# Edits to a nanobody designed against YqjI

The target was the transcriptional regulator YqjI from Hyphomicrobiales: MVRHFHERPAEEGQGRFREYMMMARGGGGFGRGGFGGPFGFGDGDGPGRPGRFLGQGQIRLLVLHLIGEEPRHGYDIIKAIEEMSGGFYAPSPGVIYPTLSYLEEAGYVVAADDGNKKRYSITDEGSAYLADNMFEASMALKALSTIGDKMKRRKERHKAEAGPELPRSVDVAMLNLREVIARKLDDDPAAASEIVRALLEFTARYE

The starting nanobody, numbered sequentially along its chain: DVQLVESGGGLVQPGGSLRLSCAASESSTTLGHVAWYRQGPGEQRELVAVILTRGATSYADSVKGRFTISRDNAKNMVYLLMSNLRPEDTAVYYCNRLWGRPWGQGTQVTVSS

Predicted complex (target, then binder):
Amino acid sequence: MVRHFHERPAEEGQGRFREYMMMARGGGGFGRGGFGGPFGFGDGDGPGRPGRFLGQGQIRLLVLHLIGEEPRHGYDIIKAIEEMSGGFYAPSPGVIYPTLSYLEEAGYVVAADDGNKKRYSITDEGSAYLADNMFEASMALKALSTIGDKMKRRKERHKAEAGPELPRSVDVAMLNLREVIARKLDDDPAAASEIVRALLEFTARYE
Amino acid sequence: DVQLVESGGGLVQPGGSLRLSCAASESSTTLGHVAWYRQGPGEQRELVAVILTRGATSYADSVKGRFTISRDNAKNMVYLLMSNLRPEDTAVYYCNRLWGRPWGQGTQVTVSS
Repeated sequence: MVRHFHERPAEEGQGRFREYMMMARGGGGFGRGGFGGPFGFGDGDGPGRPGRFLGQGQIRLLVLHLIGEEPRHGYDIIKAIEEMSGGFYAPSPGVIYPTLSYLEEAGYVVAADDGNKKRYSITDEGSAYLADNMFEASMALKALSTIGDKMKRRKERHKAEAGPELPRSVDVAMLNLREVIARKLDDDPAAASEIVRALLEFTARYE
Repeated sequence: DVQLVESGGGLVQPGGSLRLSCAASESSTTLGHVAWYRQGPGEQRELVAVILTRGATSYADSVKGRFTISRDNAKNMVYLLMSNLRPEDTAVYYCNRLWGRPWGQGTQVTVSS
């Protein structure tokens, strides 16, 4: 058995597992506000709080995971993350390309020319690093998968219109919430990341 | 979507061993990173062990030293060897790509005197 190989100290498992559960429920950061709203368009933070859906360390592990499954170009990584989240989150090139530079400099990936683009492949060192941090990586993956499932169900309900409905009072409250948010974003588009964070916290109460 | 199929569960006494198997339902699918999860009655599904494409492994603290995940790329199979089983290991066990979809039916492992 290779359990002690590249392994962190023993106390990490139980504490890290509970932290993974808590992080996956709430998500740490948001995508940035601006024109595109909460989906990772545009610039970083609104006043006072980080706007990133995933922390920088989580993004590094997520990118390394994706490259470890198969070699990828930088743009393909952005699309993969967007698809995993059902469109909810797409990191910007300004987040992804510095992440790739970090991973390459650390020796975890190598880049090869492929026409006018670079194609990234994981190294043995990168694979070992990913394994050593797999439970942290799993938190980011669970968060993306969870929101992706919710976004997929939302799209299916829009298409089916005759599907299960909310009680009338709840449905009216949701319509009012949408209207209030729309007016807020007309006045202050930068508020989008804060609004997404608040909505994610609200939904986490009922999960 | 990649469907993985679990097998090898059963009833075993405390201290016993079982080997679970994980295969893709379609032979054309490469497995990539594969994980075993388990879910006890009324509990959430929890990550148990991971094996990466290049063979590196990671384990939950609750199973370290007792469980071994392995892969056979020629057969496109992933295995979980469970040794020194305890009653608290009783659960439905699933294999999947890391938080992938869809989930299989799982295989029941019951550890009981």

All structures and binding outcomes here were computed, and none was measured.

## S58→K

The binder's S58, in CDR2, hydrogen-bonded to the backbone of target A131 and lay against M134. Lysine here was predicted to be very harmful relative to the starting design, which remained the running best. The variant could not be placed reliably on the target, perhaps because a long, charged side chain did not fit where serine had approached the helix so closely.

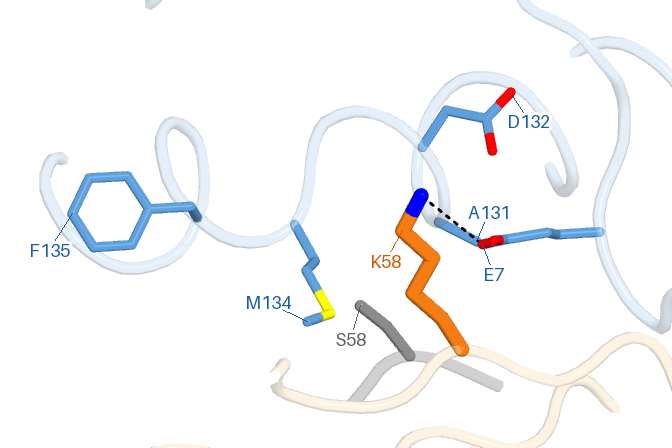
S58→K near target A131, M134 and F135, with the old side chain gray, the new one orange and target residues blue. Only one of the repeated predictions is pictured each time, with dashes for its possible hydrogen bonds; the description keeps to bonds found in a majority of the models.

## L52→I

L52, also in CDR2, rested on the target's L130, A131 and M134. With isoleucine, predicted affinity was much lower, and no dependable binding arrangement emerged. Isoleucine is just as hydrophobic but branches closer to the backbone, so shape probably mattered on this patch.

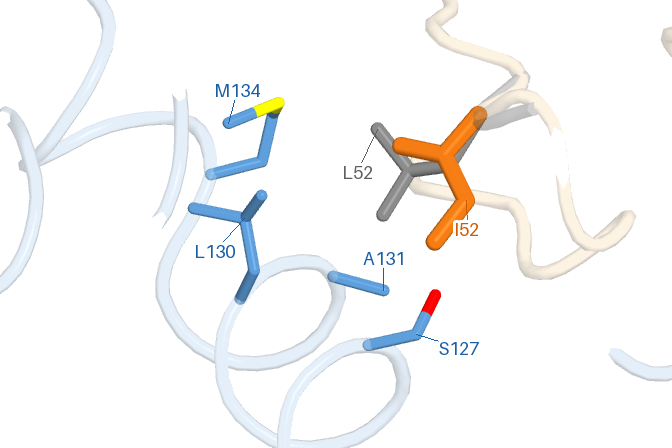
L52→I, overlaid on the earlier pose, with target S127, L130, A131 and M134.

## L98→V

In CDR3, L98 touched target H65, M134 and L141. The valine variant was expected to be a far weaker binder. Its position on the target was uncertain, but valine, one carbon shorter, may have been unable to span these three residues.

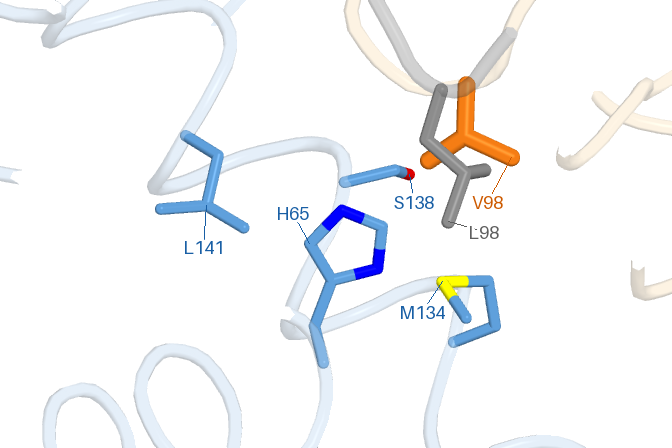
L98→V beside target H65, M134, S138 and L141.

## R54→G

R54 in CDR2 formed a salt bridge with target D124, hydrogen-bonded to the backbone of I122, and leaned on I122 and S127. Changing it to glycine was predicted to be severely harmful. No convincing complex formed in the model, plausibly because removing the side chain took away charge pairing, hydrogen bonding and packing at once.

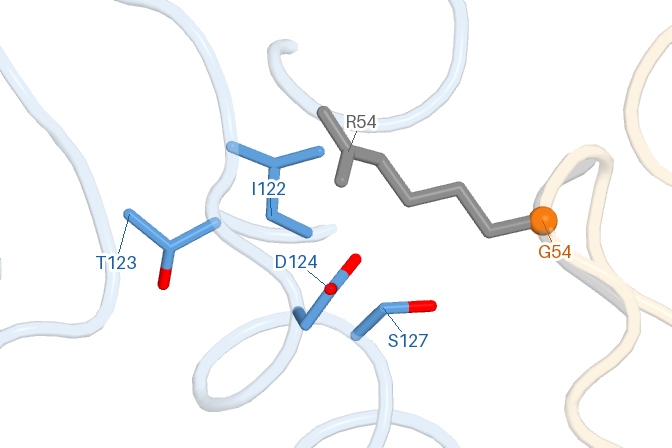
R54→G, overlaid on the earlier pose, with target I122, T123, D124 and S127.

## R54→Y

Tyrosine was next substituted for the same arginine, the partner of target I122, D124 and S127. Predicted affinity was far lower than for the running best, and the binding mode was unresolved. Bulk and a hydroxyl group apparently could not replace a flexible, positively charged side chain beside D124.

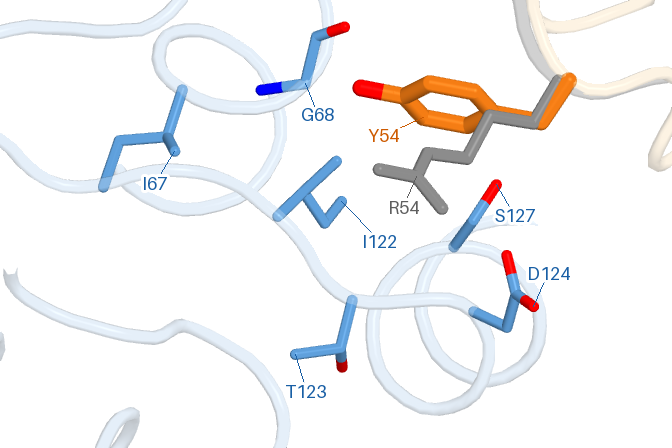
R54→Y, overlaid on the earlier pose, with target I122, D124, S127 and neighbors.

## S58→L

This edit put leucine in place of the serine that met target M134 and the A131 backbone. The result was expected to be a much weaker binder, and it had no trustworthy placement. Leucine might have suited a methionine neighbor, but its failure alongside lysine suggested that the site had little room for a larger side chain.

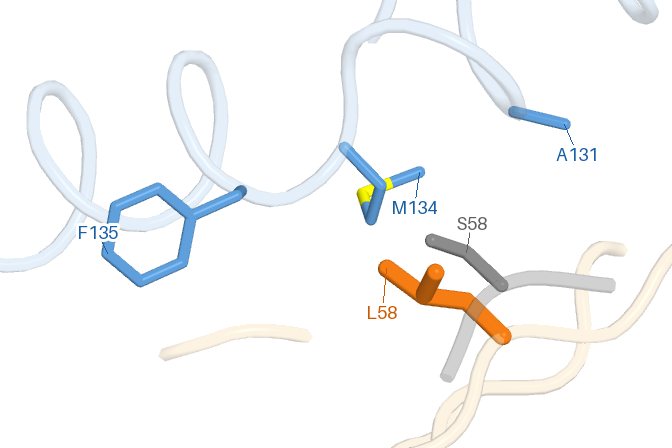
S58→L beside target A131, M134 and F135.

## L52→R

Arginine replaced the leucine covering target L130, A131 and M134. The edit was predicted to be harmless, though it offered no gain and was not kept. The nanobody adopted a different pose, in which R52 lay against target D132 and formed a salt bridge with it. That new pairing may have offset the lost hydrophobic contacts, without showing that arginine fitted the original site.

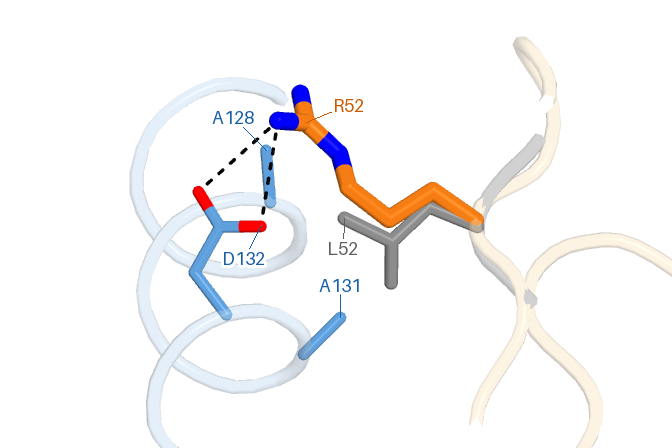
L52→R with target A128, A131 and D132, the old binder overlaid on the new pose.

## R101→D

R101 in CDR3 made a hydrogen bond to target S145 and a salt bridge with D149. Reversing its charge gave a much lower predicted affinity. The model settled on no clear arrangement, and the likely cause was that attraction to D149 had become repulsion.

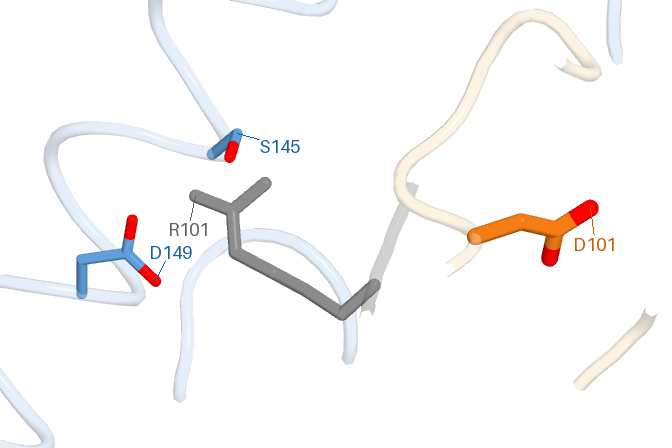
R101→D beside target S145 and D149.

## L52→D

Aspartate was tried in place of the leucine on target L130, A131 and M134. It was predicted to be highly harmful, leaving the docking uncertain. A short, negative side chain would be costly to bury on this nonpolar patch and could not pair with D132 as arginine had.

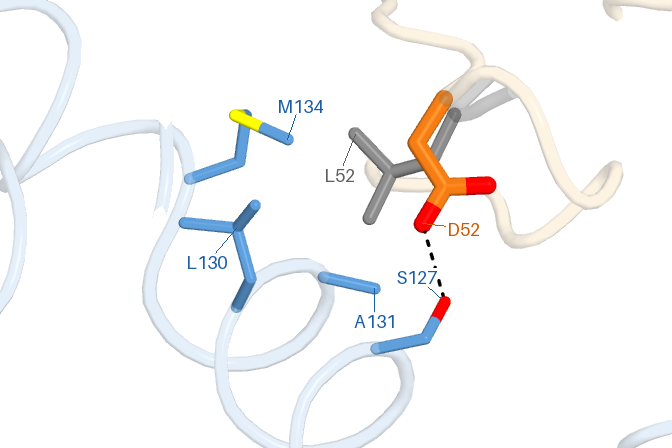
L52→D beside target S127, L130, A131 and M134.

## R97→Y

The binder's R97, in CDR3, only grazed target E69. With tyrosine there, the nanobody was expected to be a weaker binder. Y97 made similarly marginal contact, while the pose shifted and the binder's R101 gained packing against D149. These contacts did not explain the decline, although losing a positive charge near E69 may have contributed.

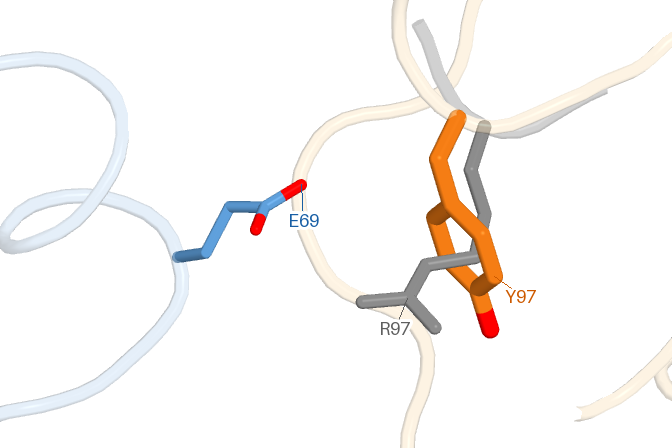
R97→Y beside target E69.

## L52→M

Methionine was substituted for the leucine that contacted target L130, A131 and M134. Predicted affinity fell sharply, no reliable pose was found, and the starting design was still the running best. Taken with isoleucine, this suggested that the original pose depended on leucine's particular shape as well as its hydrophobicity.

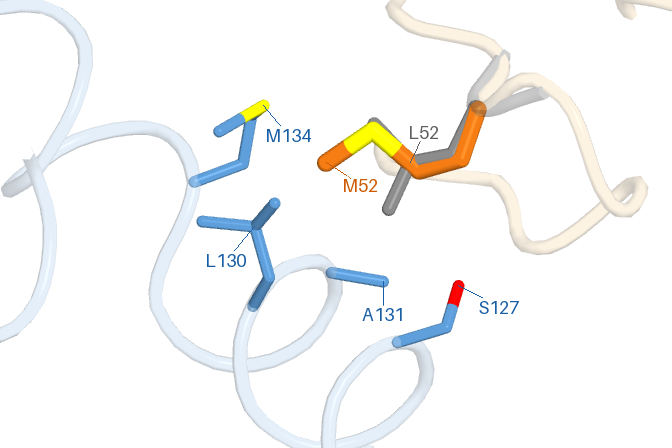
L52→M, overlaid on the earlier pose, with target S127, L130, A131 and M134.

## H33→N

H33 in CDR1 sat against target H65, G68 and E69. Asparagine was predicted to be helpful, and this variant became the running best. N33 kept contact with H65 and E69, adding a hydrogen bond to H65 and another from its own backbone to E69. The pose shifted, and the binder's S58 lost its bond to the A131 backbone. The smaller amide probably matched this polar surface well enough to outweigh that loss.

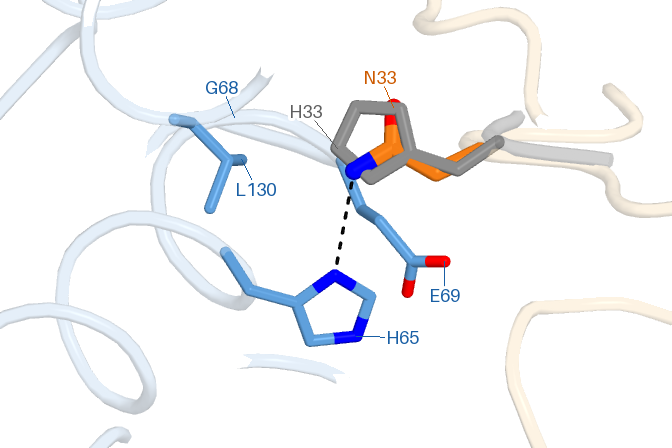
H33→N beside target H65, G68, E69 and L130.

## R54→Q

In the running best, now carrying N33, R54 retained its bonds to target D124 and the I122 backbone and touched I122, T123 and S127. The glutamine variant was expected to be a far weaker binder and could not be docked with confidence. Glutamine can donate hydrogen bonds, but it presumably lacked the reach and charge that this site required.

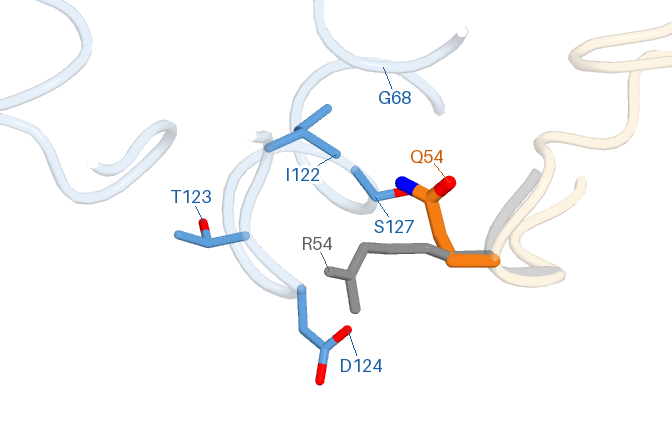
R54→Q, overlaid on the earlier pose, with target I122, T123, D124 and S127.

## R54→H

Histidine was then placed at this position, where arginine linked target D124 and the I122 backbone. This edit was predicted to be strongly harmful, and the complex was again poorly defined. Histidine is short and mostly neutral, so, like the other replacements, it probably could not sustain both interactions.

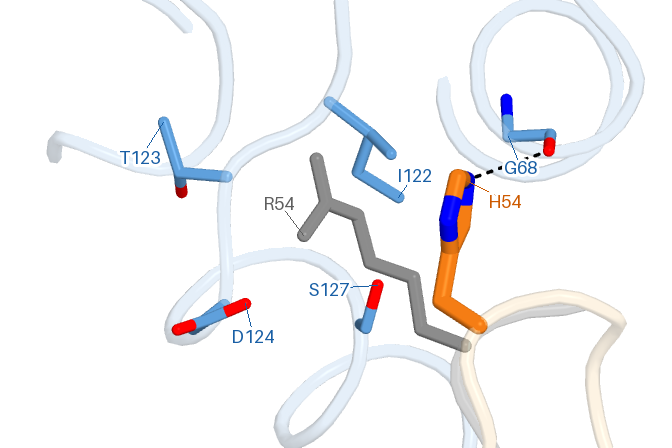
R54→H beside target G68, I122, T123, D124 and S127.

## R101→D with N33 present

The charge reversal was repeated on the running best, where R101 formed a salt bridge with target D149. Predicted affinity was again much lower. D101 made no lasting contact, and the pose moved. The binder's W99 gained packing on target M84 and S145, and its G100 backbone bonded to S145. However, W99 lost its hydrogen bond to S138, while target E69 lost both its bond to the N33 backbone and a salt bridge from binder R97. Repulsion from D149 may thus have unsettled contacts well beyond the edit.

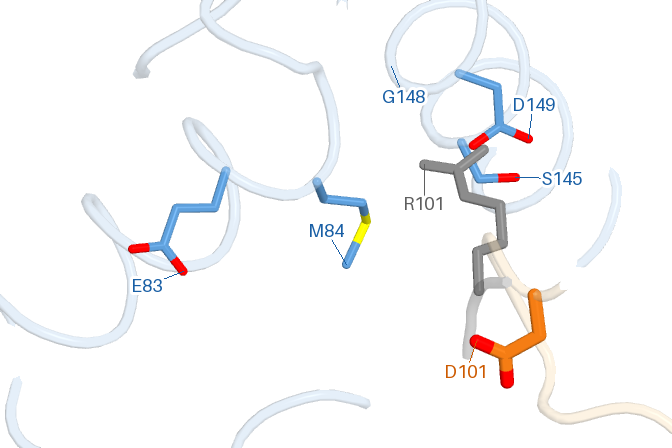
R101→D beside target M84, S145, D149 and neighbors.

## G100→R

G100 in CDR3 had no persistent contact with the target. The arginine variant was expected to be a stronger binder and took over as the running best. R100 formed a salt bridge with target E69, although it also came near the like-charged R72. As the pose shifted, binder S58 regained its bond to the A131 backbone, while L52 lost packing on M134 and W99 on S138. The added charge pair probably more than paid for these costs.

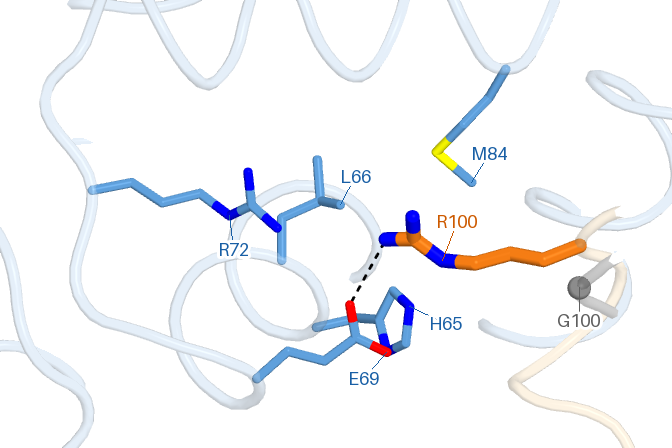
G100→R beside target H65, L66, E69, R72 and M84.

## A56→N

A56 in CDR2 only brushed target S127 and A131. With asparagine added to the design carrying N33 and R100, predicted affinity was higher, and the edit was kept. N56 lay against S127 and hydrogen-bonded to it. The longer, polar side chain likely reached a hydroxyl partner that alanine's methyl group could not use.

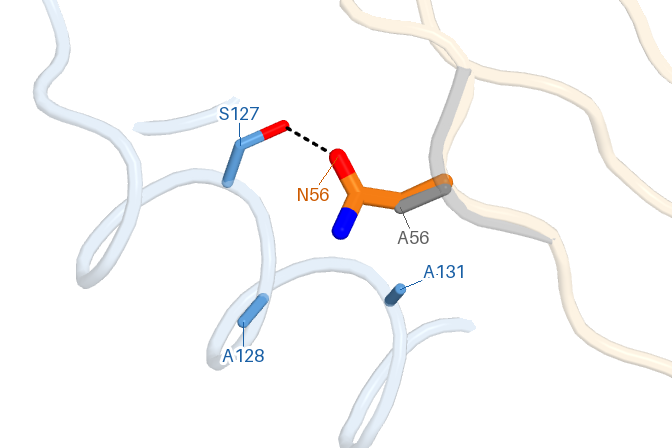
A56→N beside target S127, A128 and A131.

## H33→N + A56→N + G100→R

The best design overall combined these edits. Its interface was modelled with confidence, and its predicted affinity was far higher than that of the starting nanobody.

Final sequence: DVQLVESGGGLVQPGGSLRLSCAASESSTTLGNVAWYRQGPGEQRELVAVILTRGNTSYADSVKGRFTISRDNAKNMVYLLMSNLRPEDTAVYYCNRLWRRPWGQGTQVTVSS

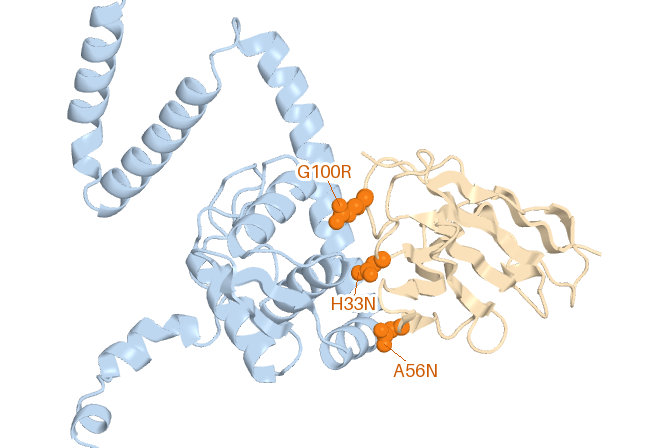
The final complex, with the target pale blue, the binder pale orange and side chains differing from the start as orange spheres.

## What the predictions favored against YqjI

The predictions favored a close-fitting hydrophobic center. Binder L52 covered target L130 and A131, and L98 contacted H65 and M134, with a small serine at binder position 58 beside the A131 backbone. The binder's V50 on M134, L47 and A60 on F135, and W99 at S138, L141 and K142 completed this surface, although those positions were never varied.

Around the center, acidic target residues were best met by arginines: binder R54 at D124, R100 at E69 and R101 at D149. Asparagines at binder positions 33 and 56 supplied hydrogen bonds to target H65 and S127. The predicted gains all came where a polar bond was added at a position that had offered only packing or little contact.

The models argued against replacing binder R54, placing an acid at position 101, putting tyrosine at 97, or enlarging S58 to lysine or leucine. Even conservative changes to L52 and L98 were predicted to be very harmful, and arginine at 52 was tolerated only with a different pose.